A minibinder for a lysophospholipid acyltransferase family protein

The starting design is a 71-residue minibinder, two helices joined by a loop, set against a lysophospholipid acyltransferase family protein from Actinomycetaceae. All structures and outcomes here are computed, and none has been confirmed by experiment.

Target sequence: MSELEPIDPYLDDGKAKRRHRVRRMLTKPVISTLLRPTVLGEENIEQLEGAFILVPNHSSHLDAPMVFSLLPDKLTERLATGAAADYFYRKRGISNLTSLFFNTYPIERSSKPKGKAGEAAEHQSGKAKGMTGRLLRAGVPILIFPEGTRSRTGELGTPKAGAAALAQKFNVPIVPIAMSGGHEVMPVGKMLPKWRGEVFLFIGQPMHHREDETPDEYMNRVFHAIKLMLEQKSAHPVDDDGSNPFVD

Starting design: MKNKEKIEELRKKYLKLAIKIFLKVIKFFPYAQNGEDDDDKETDKEAKEVIKELKELFKLYDELEEMKKKQ

Structure prediction before any mutation:
């Protein structure tokens, strides 16, 4: 019976304080120097309790650093993000580094690794079985970019329903995040962002699954709400009929 | 040289190193997430160098705070 990766490090107050220090001393000052960030909608999460899945749109290399550095501590303190288990266990130096900045945890991948190093990493990846669910049950929130890859055009992509399926299975809400400006300030292929370019993060209300809703329908609702936040440049967008897209 | 000018020089050195570390870290995240790189020695060596740079940054922070106390 294979040994499972421990979740204790993701519950540890000391590690959370260390991540917070790095954000305060490094990533937040750098982002605030290089860019002009605006964060709206903190009031939408005042009553948020327990685990959740944070779902932003994805358009730049800056997206994860902006999430972890700019969003309020209530969302980010224990926020964890997945990394391919074969890579996580093989590249220890990188894994230690990304855990410090992004609180990474290993997730099992469907794609087969190649070569001898890939075979060794595949043997280790059984330790990562069910890790996302184990973290959610323990109260650890999870960051998922459902588009899979960064947008090459800056336009909103088609989301995969995996995050919605997890939210339904573990009965946790999805917190939608609309991220604007990242593509414009750091397009794919650029090494440096445009000096003092504007970026916006809009925090939506937590969205719960509905009775008889499929994962695809749930995720489409989430991305519709993200689209409205982007179009209306607001954390309080309204649907065509005037209703609240997060709860109605 | 006044402490005020030395503090500003140290602050610029600090920010320059912080930006250097930041730009390296944002590139590592896609590799960690997607598992795209098969060259273990090169990327893992770079990550160890960033960890050393982080330790330097923390030392600069402490030095900067100490200089501010003397002002």
């Amino acid at each position: 019976m294979s040994e499972l990766e421990p979740i204790d490090p993701y519950l540890d107050d000391g590690k959370a304080k260390r991540r917070h220090r790095v954000r305060r001393m490094l990533t937040k000052p750098v982002i605030s120097t290089l860019l002009r960030p605006t964060v709206l909608g903190e009031e939408n999460i005042e009553q948020l309790e327990g685990a959740f899945i944070l779902v932003p749109n994805h358009s730049s290399h800056l997206d994860a650093p902006m999430v972890f550095s700019l969003l309020p501590d209530k969302l980010t303190e224990r926020l964890a993000t997945g990394a391919a288990a074969d890579y996580f266990y093989r590249k220890r130096g990188i894994s230690n580094l990304t855990s410090l900045f992004f609180n990474t945890y290993p997730i099992e991948r469907s794609s087969k690794p190649k070569g001898k190093a890939g075979e060794a990493a595949e043997h280790q990846s059984g330790k990562a079985k069910g890790m996302t669910g184990r973290l959610l049950r323990a109260g650890v929130p999870i960051l998922i970019f459902p588009e899979g890859t960064r947008s090459r055009t800056g336009e909103l992509g088609t989301p995969k329903a995996g995050a919605a399926a997890l939210a339904q299975k573990f009965n946790v809400p999805i917190v939608p995040i609309a991220m604007s400006g990242g593509h414009e300030v750091m397009p794919v292929g650029k090494m440096l962002p445009k000096w003092r370019g504007e970026v916006f993060l809009f925090i939506g209300q937590p969205m719960h699954h509905r009775e008889d809703e499929t994962p695809d329908e749930y995720m489409n609702r989430v991305f519709h709400a993200i689209k409205l936040m982007l179009e209306q440049k607001s954390a309080h967008p309204v649907d065509d009929d005037g209703s609240n897209p997060f709860v109605d | 040289m006044k402490n005020k000018e030395k503090i500003e020089e140290l602050r610029k050195k600090y920010l320059k190193l912080a930006i250097k570390i930041f730009l390296k870290v944002i590139k590592f995240f896609p590799y960690a997430q997607n598992g795209e790189d098969d060259d273990d020695k090169e990327t893992d060596k770079e990550a160890k160098e960033v960890i050393k740079e982080l330790k330097e940054l923390f030392k600069l922070y402490d030095e900067l705070e100490e200089m501010k106390k003397k002002q």

The binder's first helix makes most of the contacts. Its F22 lies among target L26, T27, V30, I31, L62 and P65, its V25 and F29 meet target F102, and the backbone of A32 and Q33 hydrogen bonds to target A84. The second helix runs past target I94, L97 and F101 and ends near M25. Every change below is in the binder, and each mutant is built on and compared with the reference, the best design so far.

What do V25L, K27F and Y31M do together? Predicted binding is weaker. In the first helix, leucine 25 keeps target F101 and F102 but loses L97. Phenylalanine 27 packs against target M191, which the lysine only grazed, and methionine 31 replaces an aromatic ring against target Y87. The added hydrophobic contact brings no net gain, and no single change can be blamed.

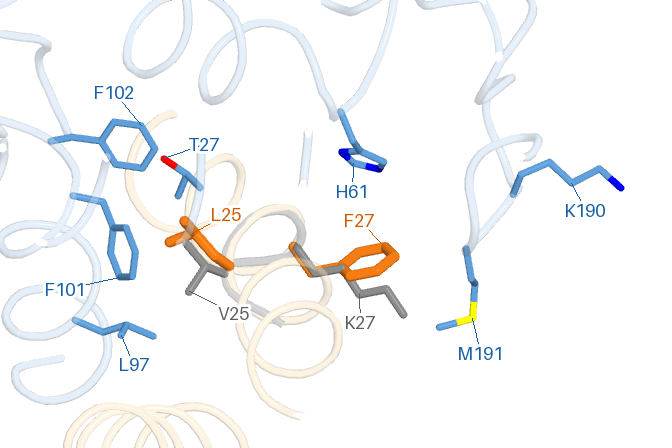
V25L and K27F near target L97, F101, F102 and M191, with old side chains gray, new ones orange and target residues blue. These views use one predicted model apiece and draw its polar contacts as dashes; the discussion ignores those that don't recur across predictions.

How does the design respond to A32M, D38E and T43Y? Predicted affinity is about the same. Methionine 32, near the end of the first helix, keeps the backbone bond to target A84 and extends beyond Y87 to A83, I94, S95 and T98. Loop residue 38 loses its faint touch on target R90, and tyrosine 43 only brushes target I94, where threonine packed. There seems to be room at position 32, though any benefit may be offset by the other changes.

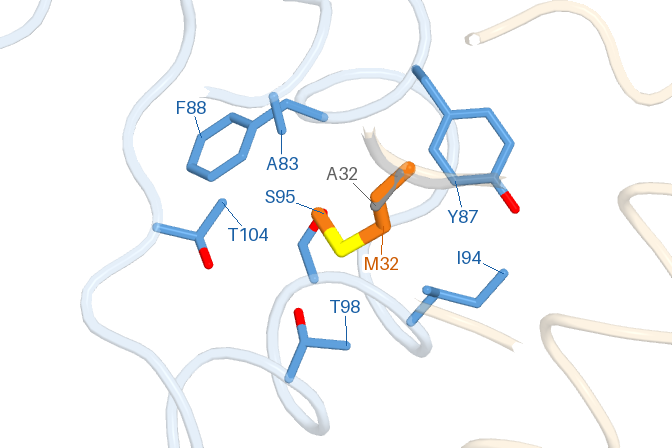
A32M among target A83, Y87, I94, S95 and T98.

What about K27R, Q33L and D39N? The modelled interface is essentially unchanged. Arginine 27 lays its long side chain on target M191, while position 33 loses its backbone bond to target A84 and loop residue 39 its slight contact with target K91. Those lost contacts appear dispensable in this combination.

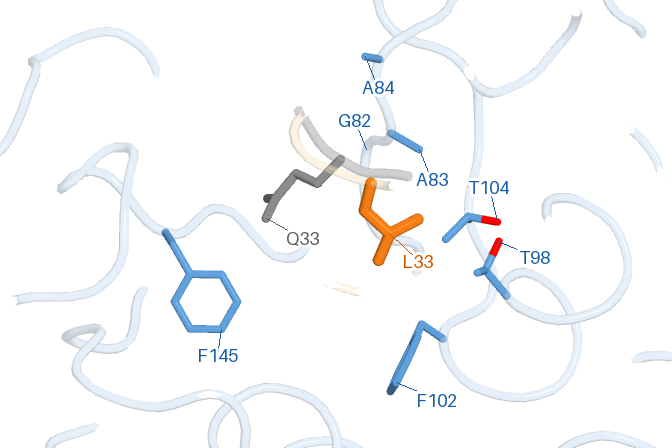
Q33L near target G82, A83 and A84.

What happens with F58Y alone? Predicted binding is stronger, and this mutant becomes the reference. In the second helix, phenylalanine packed against target M25; tyrosine keeps that contact and also reaches target R21. A ring with a polar tip plausibly suits a spot where methionine lies beside arginine, although no hydrogen bond from the hydroxyl is seen.

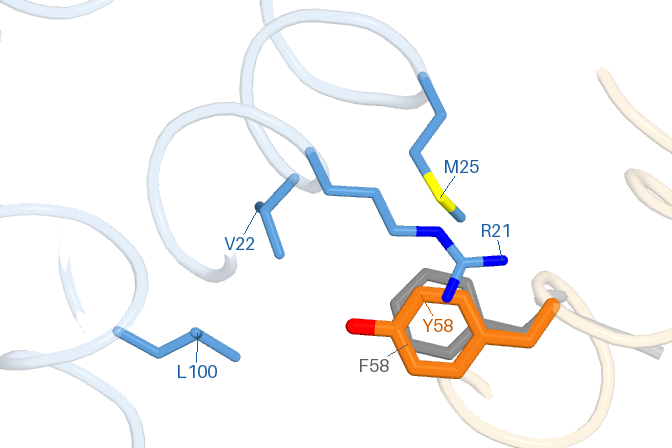
F58Y beside target R21 and M25.

Does N34D, at the end of the first helix, make a difference? Predicted affinity holds about level. Asparagine grazed target A84 and R109, whereas aspartate, in a shifted pose, grazes H58, G148 and T149. Binder D38 gains a salt bridge to target R90, but binder A32 loses its hold on target A84 and Y87. The contacts seem to be traded evenly.

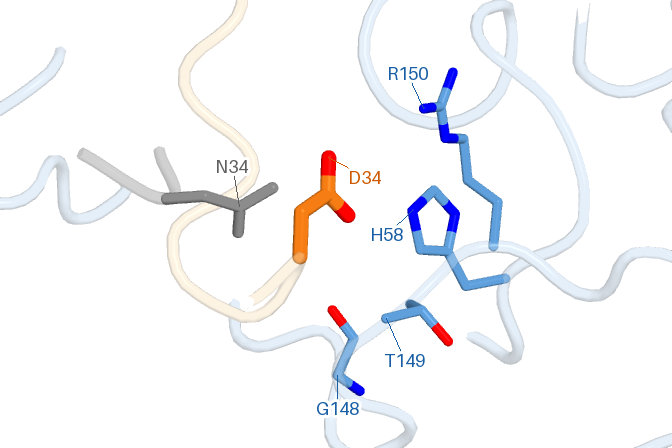
N34D near target H58, G148 and T149, with the old binder laid onto the new pose.

What does D40P do at the start of the second helix? The mutant is predicted to bind about as well as the reference. Aspartate formed a salt bridge with target R90 and packed against K91. Proline gives up both, keeps the backbone bond to K91 and rests on target Y87 as the pose shifts. Proline often fits a helix's first turn, which may explain the tolerance.

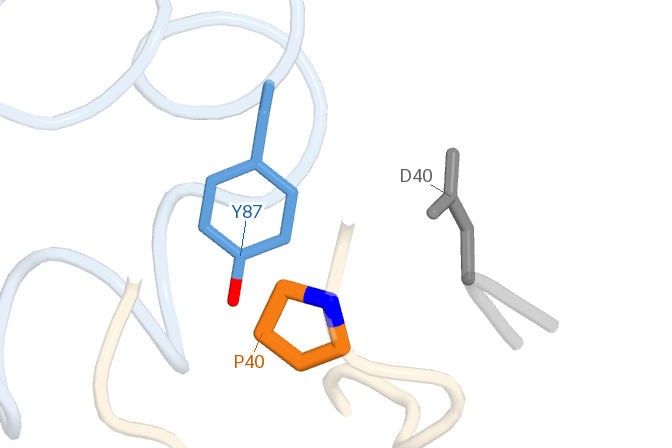
D40P beside target Y87, with the old binder laid onto the new pose.

How does N34M compare? Predicted binding hardly moves. Where asparagine made only glancing contact, the methionine's backbone hydrogen bonds to target R109. With aspartate also neutral, this side chain seems to matter little.

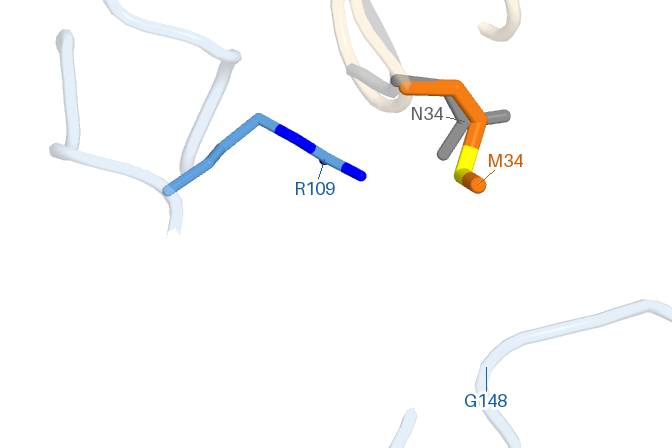
N34M near target R109 and G148.

What follows from combining Y31F, L57K and Y58F? The modelled interface deteriorates sharply. Phenylalanine 31 keeps target Y87 and adds F102. Lysine 57 no longer packs against target L26 as leucine did, and position 58 trades target R21 for V22. Undoing the helpful tyrosine probably contributes, and a charge in place of a hydrophobic contact is another likely cost.

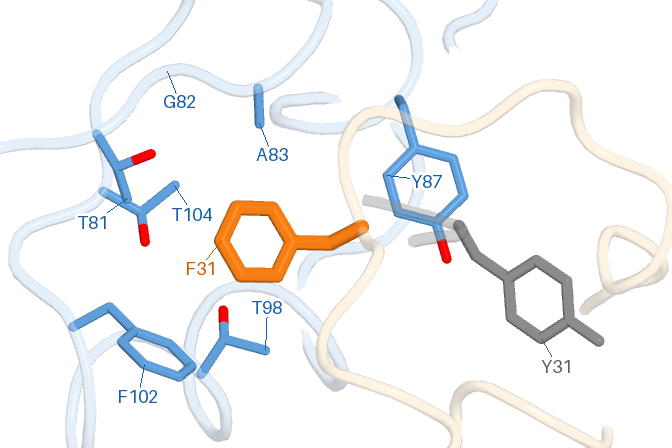
Y31F near target Y87 and F102.

What is the effect of K48Y in the second helix? Predicted affinity is much the same. Lysine had no steady partner, and tyrosine lies against target G93. Elsewhere, binder P30 gains target A83 and T104 while binder Y31 and A32 lose Y87. A ring on a glycine at the interface's edge apparently adds little.

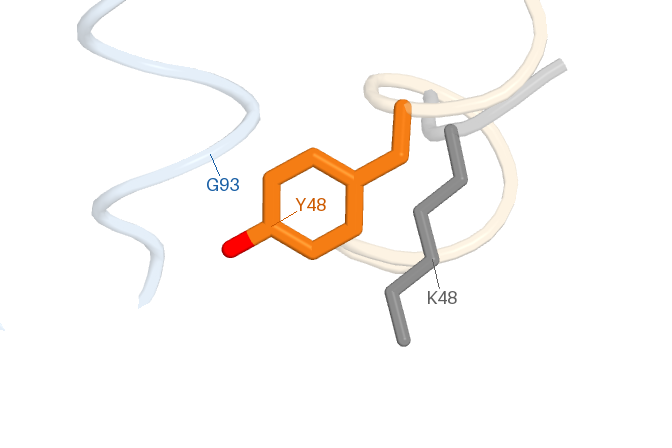
K48Y beside target G93.

How do F28W, Y31V and L54V fare? The mutant is predicted to bind worse. Tryptophan 28 meets the same target I94 and L97 as phenylalanine, and valine 31 still touches target Y87. Valine 54 loses leucine's light contact with target L26 and L100, and binder F22 also loses target L26. Smaller side chains may loosen the packing, and valine is a poor helix former, but these effects are not separated.

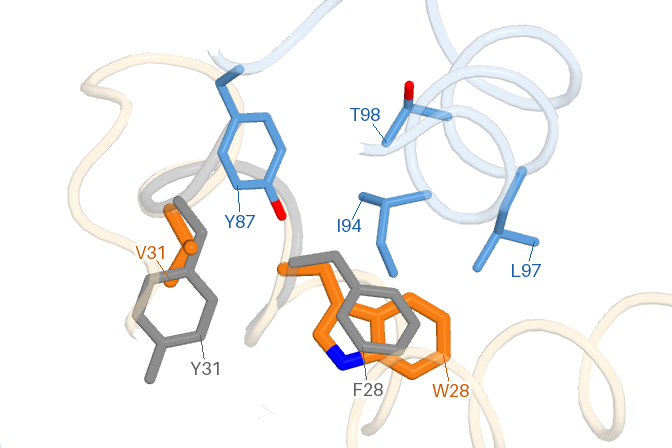
F28W and Y31V near target Y87, I94 and L97.

What does Q33K do on its own? Predicted binding stays about where it was. The pose shifts, the lysine merely brushes target Y87, and binder positions 32 and 33 both lose their backbone bonds to target A84. As with leucine here, the pairing seems replaceable.

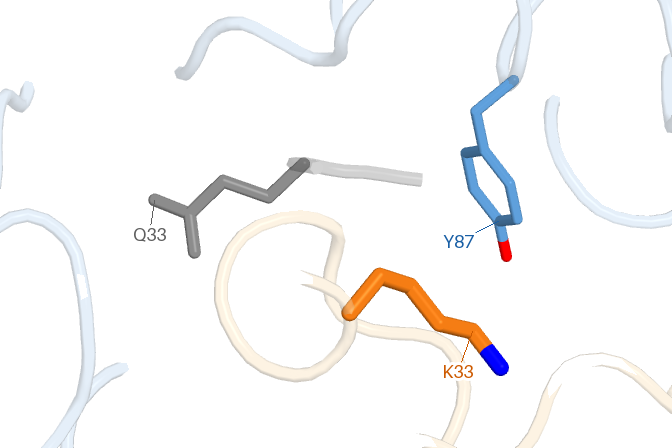
Q33K near target Y87, with the old binder laid onto the new pose.

What comes of F22N, F29W and Y58D? Predicted affinity is lower. Asparagine 22 retains only target L26 and V30 from the broad patch that phenylalanine covered. Tryptophan 29 keeps the old partners, target A64, T81, F102 and T104. Aspartate 58 forms a salt bridge with target R21 but leaves M25. Lost hydrophobic packing at 22 and 58 is the likeliest explanation.

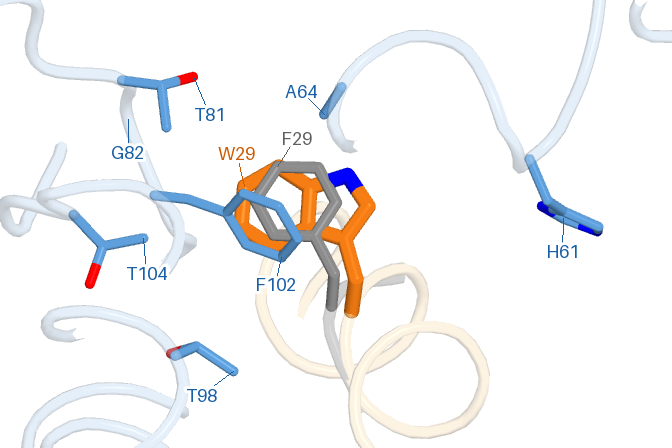
F29W among target A64, T81, F102 and T104.

What about A18V, D40E and Y61L together? Predicted binding is far weaker. Valine 18 presses against target L26 and V30, which alanine barely reached. Glutamate 40 forms salt bridges with target R90 and K91 but loses the backbone bond to K91. Leucine 61 keeps target M25 without tyrosine's hydrogen bond to R24. Crowding at 18 or the lost hydrogen bonds could contribute, though the contacts do not clearly explain so large a drop.

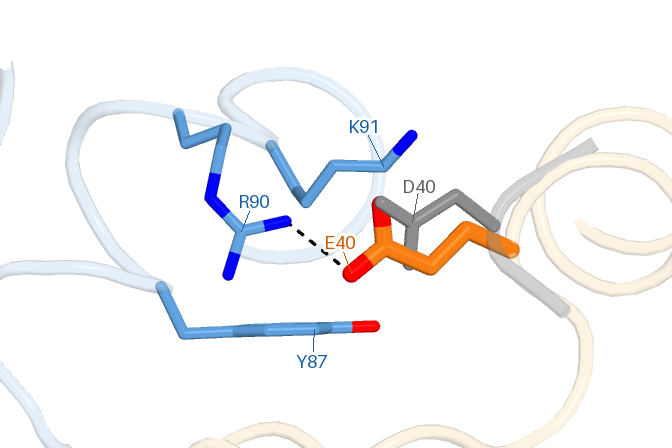
D40E near target Y87, R90 and K91.

How does the complex respond to L15M, P30L and A32N? The modelled interface improves, and all these first-helix changes enter the reference. Methionine 15 adds target P29 and V30 to leucine's contact with T33. Leucine 30 meets target H61 as proline did. Asparagine 32 keeps the backbone bond to target A84, packs against A83, Y87 and T98, and hydrogen bonds to S95 and T98. An amide may suit those hydroxyls better than alanine or methionine does, but the credit belongs to the set.

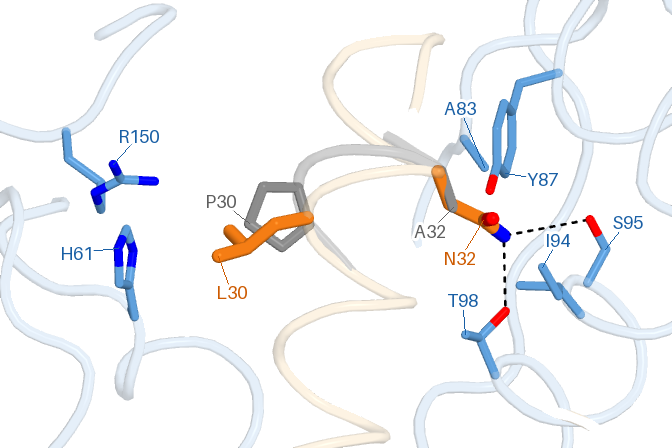
A32N and P30L near target H61, Y87, S95 and T98.

What do L23F, F29H and K48Y do? The complex is predicted to be about equally stable, so the reference stands. Phenylalanine 23 adds target L34 and P193 to leucine's contact with L192. Histidine 29 keeps target A64 and F102 but loses T81 and T104, and tyrosine 48 finds no steady partner. A gain at 23 may balance a loss at 29.

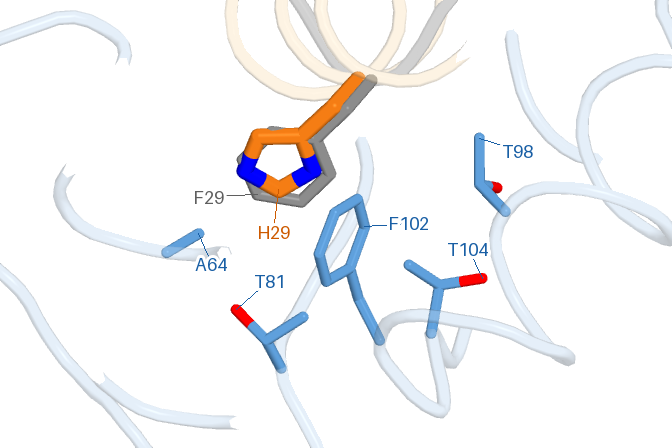
F29H near target A64, T81, F102 and T104.

The best design overall carries L15M, P30L, A32N and F58Y. It is predicted to bind better than the start, with a confidently modelled interface.

Final design: MKNKEKIEELRKKYMKLAIKIFLKVIKFFLYNQNGEDDDDKETDKEAKEVIKELKELYKLYDELEEMKKKQ

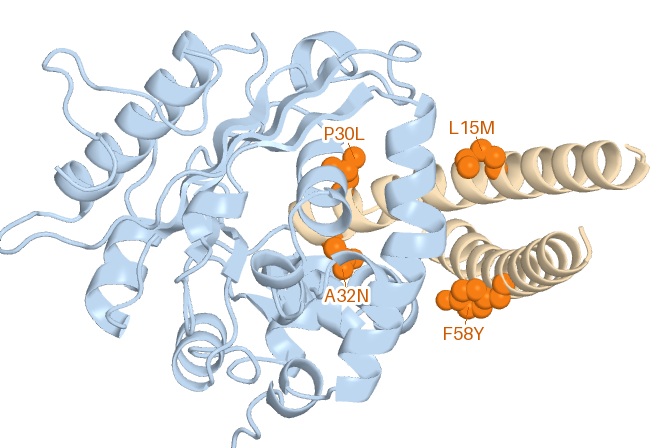
The final complex, with the target pale blue, the binder pale orange and side chains that differ from the start as orange spheres.

The predictions favor a hydrophobic binder face: F22 in the patch around target L26 and V30, V25 and an aromatic residue at 29 against target F102, and L57 on target L26. At the polar margin they favor tyrosine at 58, by target M25 and R21, the only gain traced to a single change. They also favor, as a group, methionine at 15, leucine at 30 and asparagine at 32, the last bonding to target S95 and T98.

Binder positions 33, 34 and 48 tolerate the changes tried, and an extra contact or salt bridge does not ensure higher predicted affinity. The predictions argue against polar or charged replacements at 22 and 57, and against giving up the ring at 58. They also suggest keeping A18, Y31 and Y61, with the caution that these were only changed alongside other residues.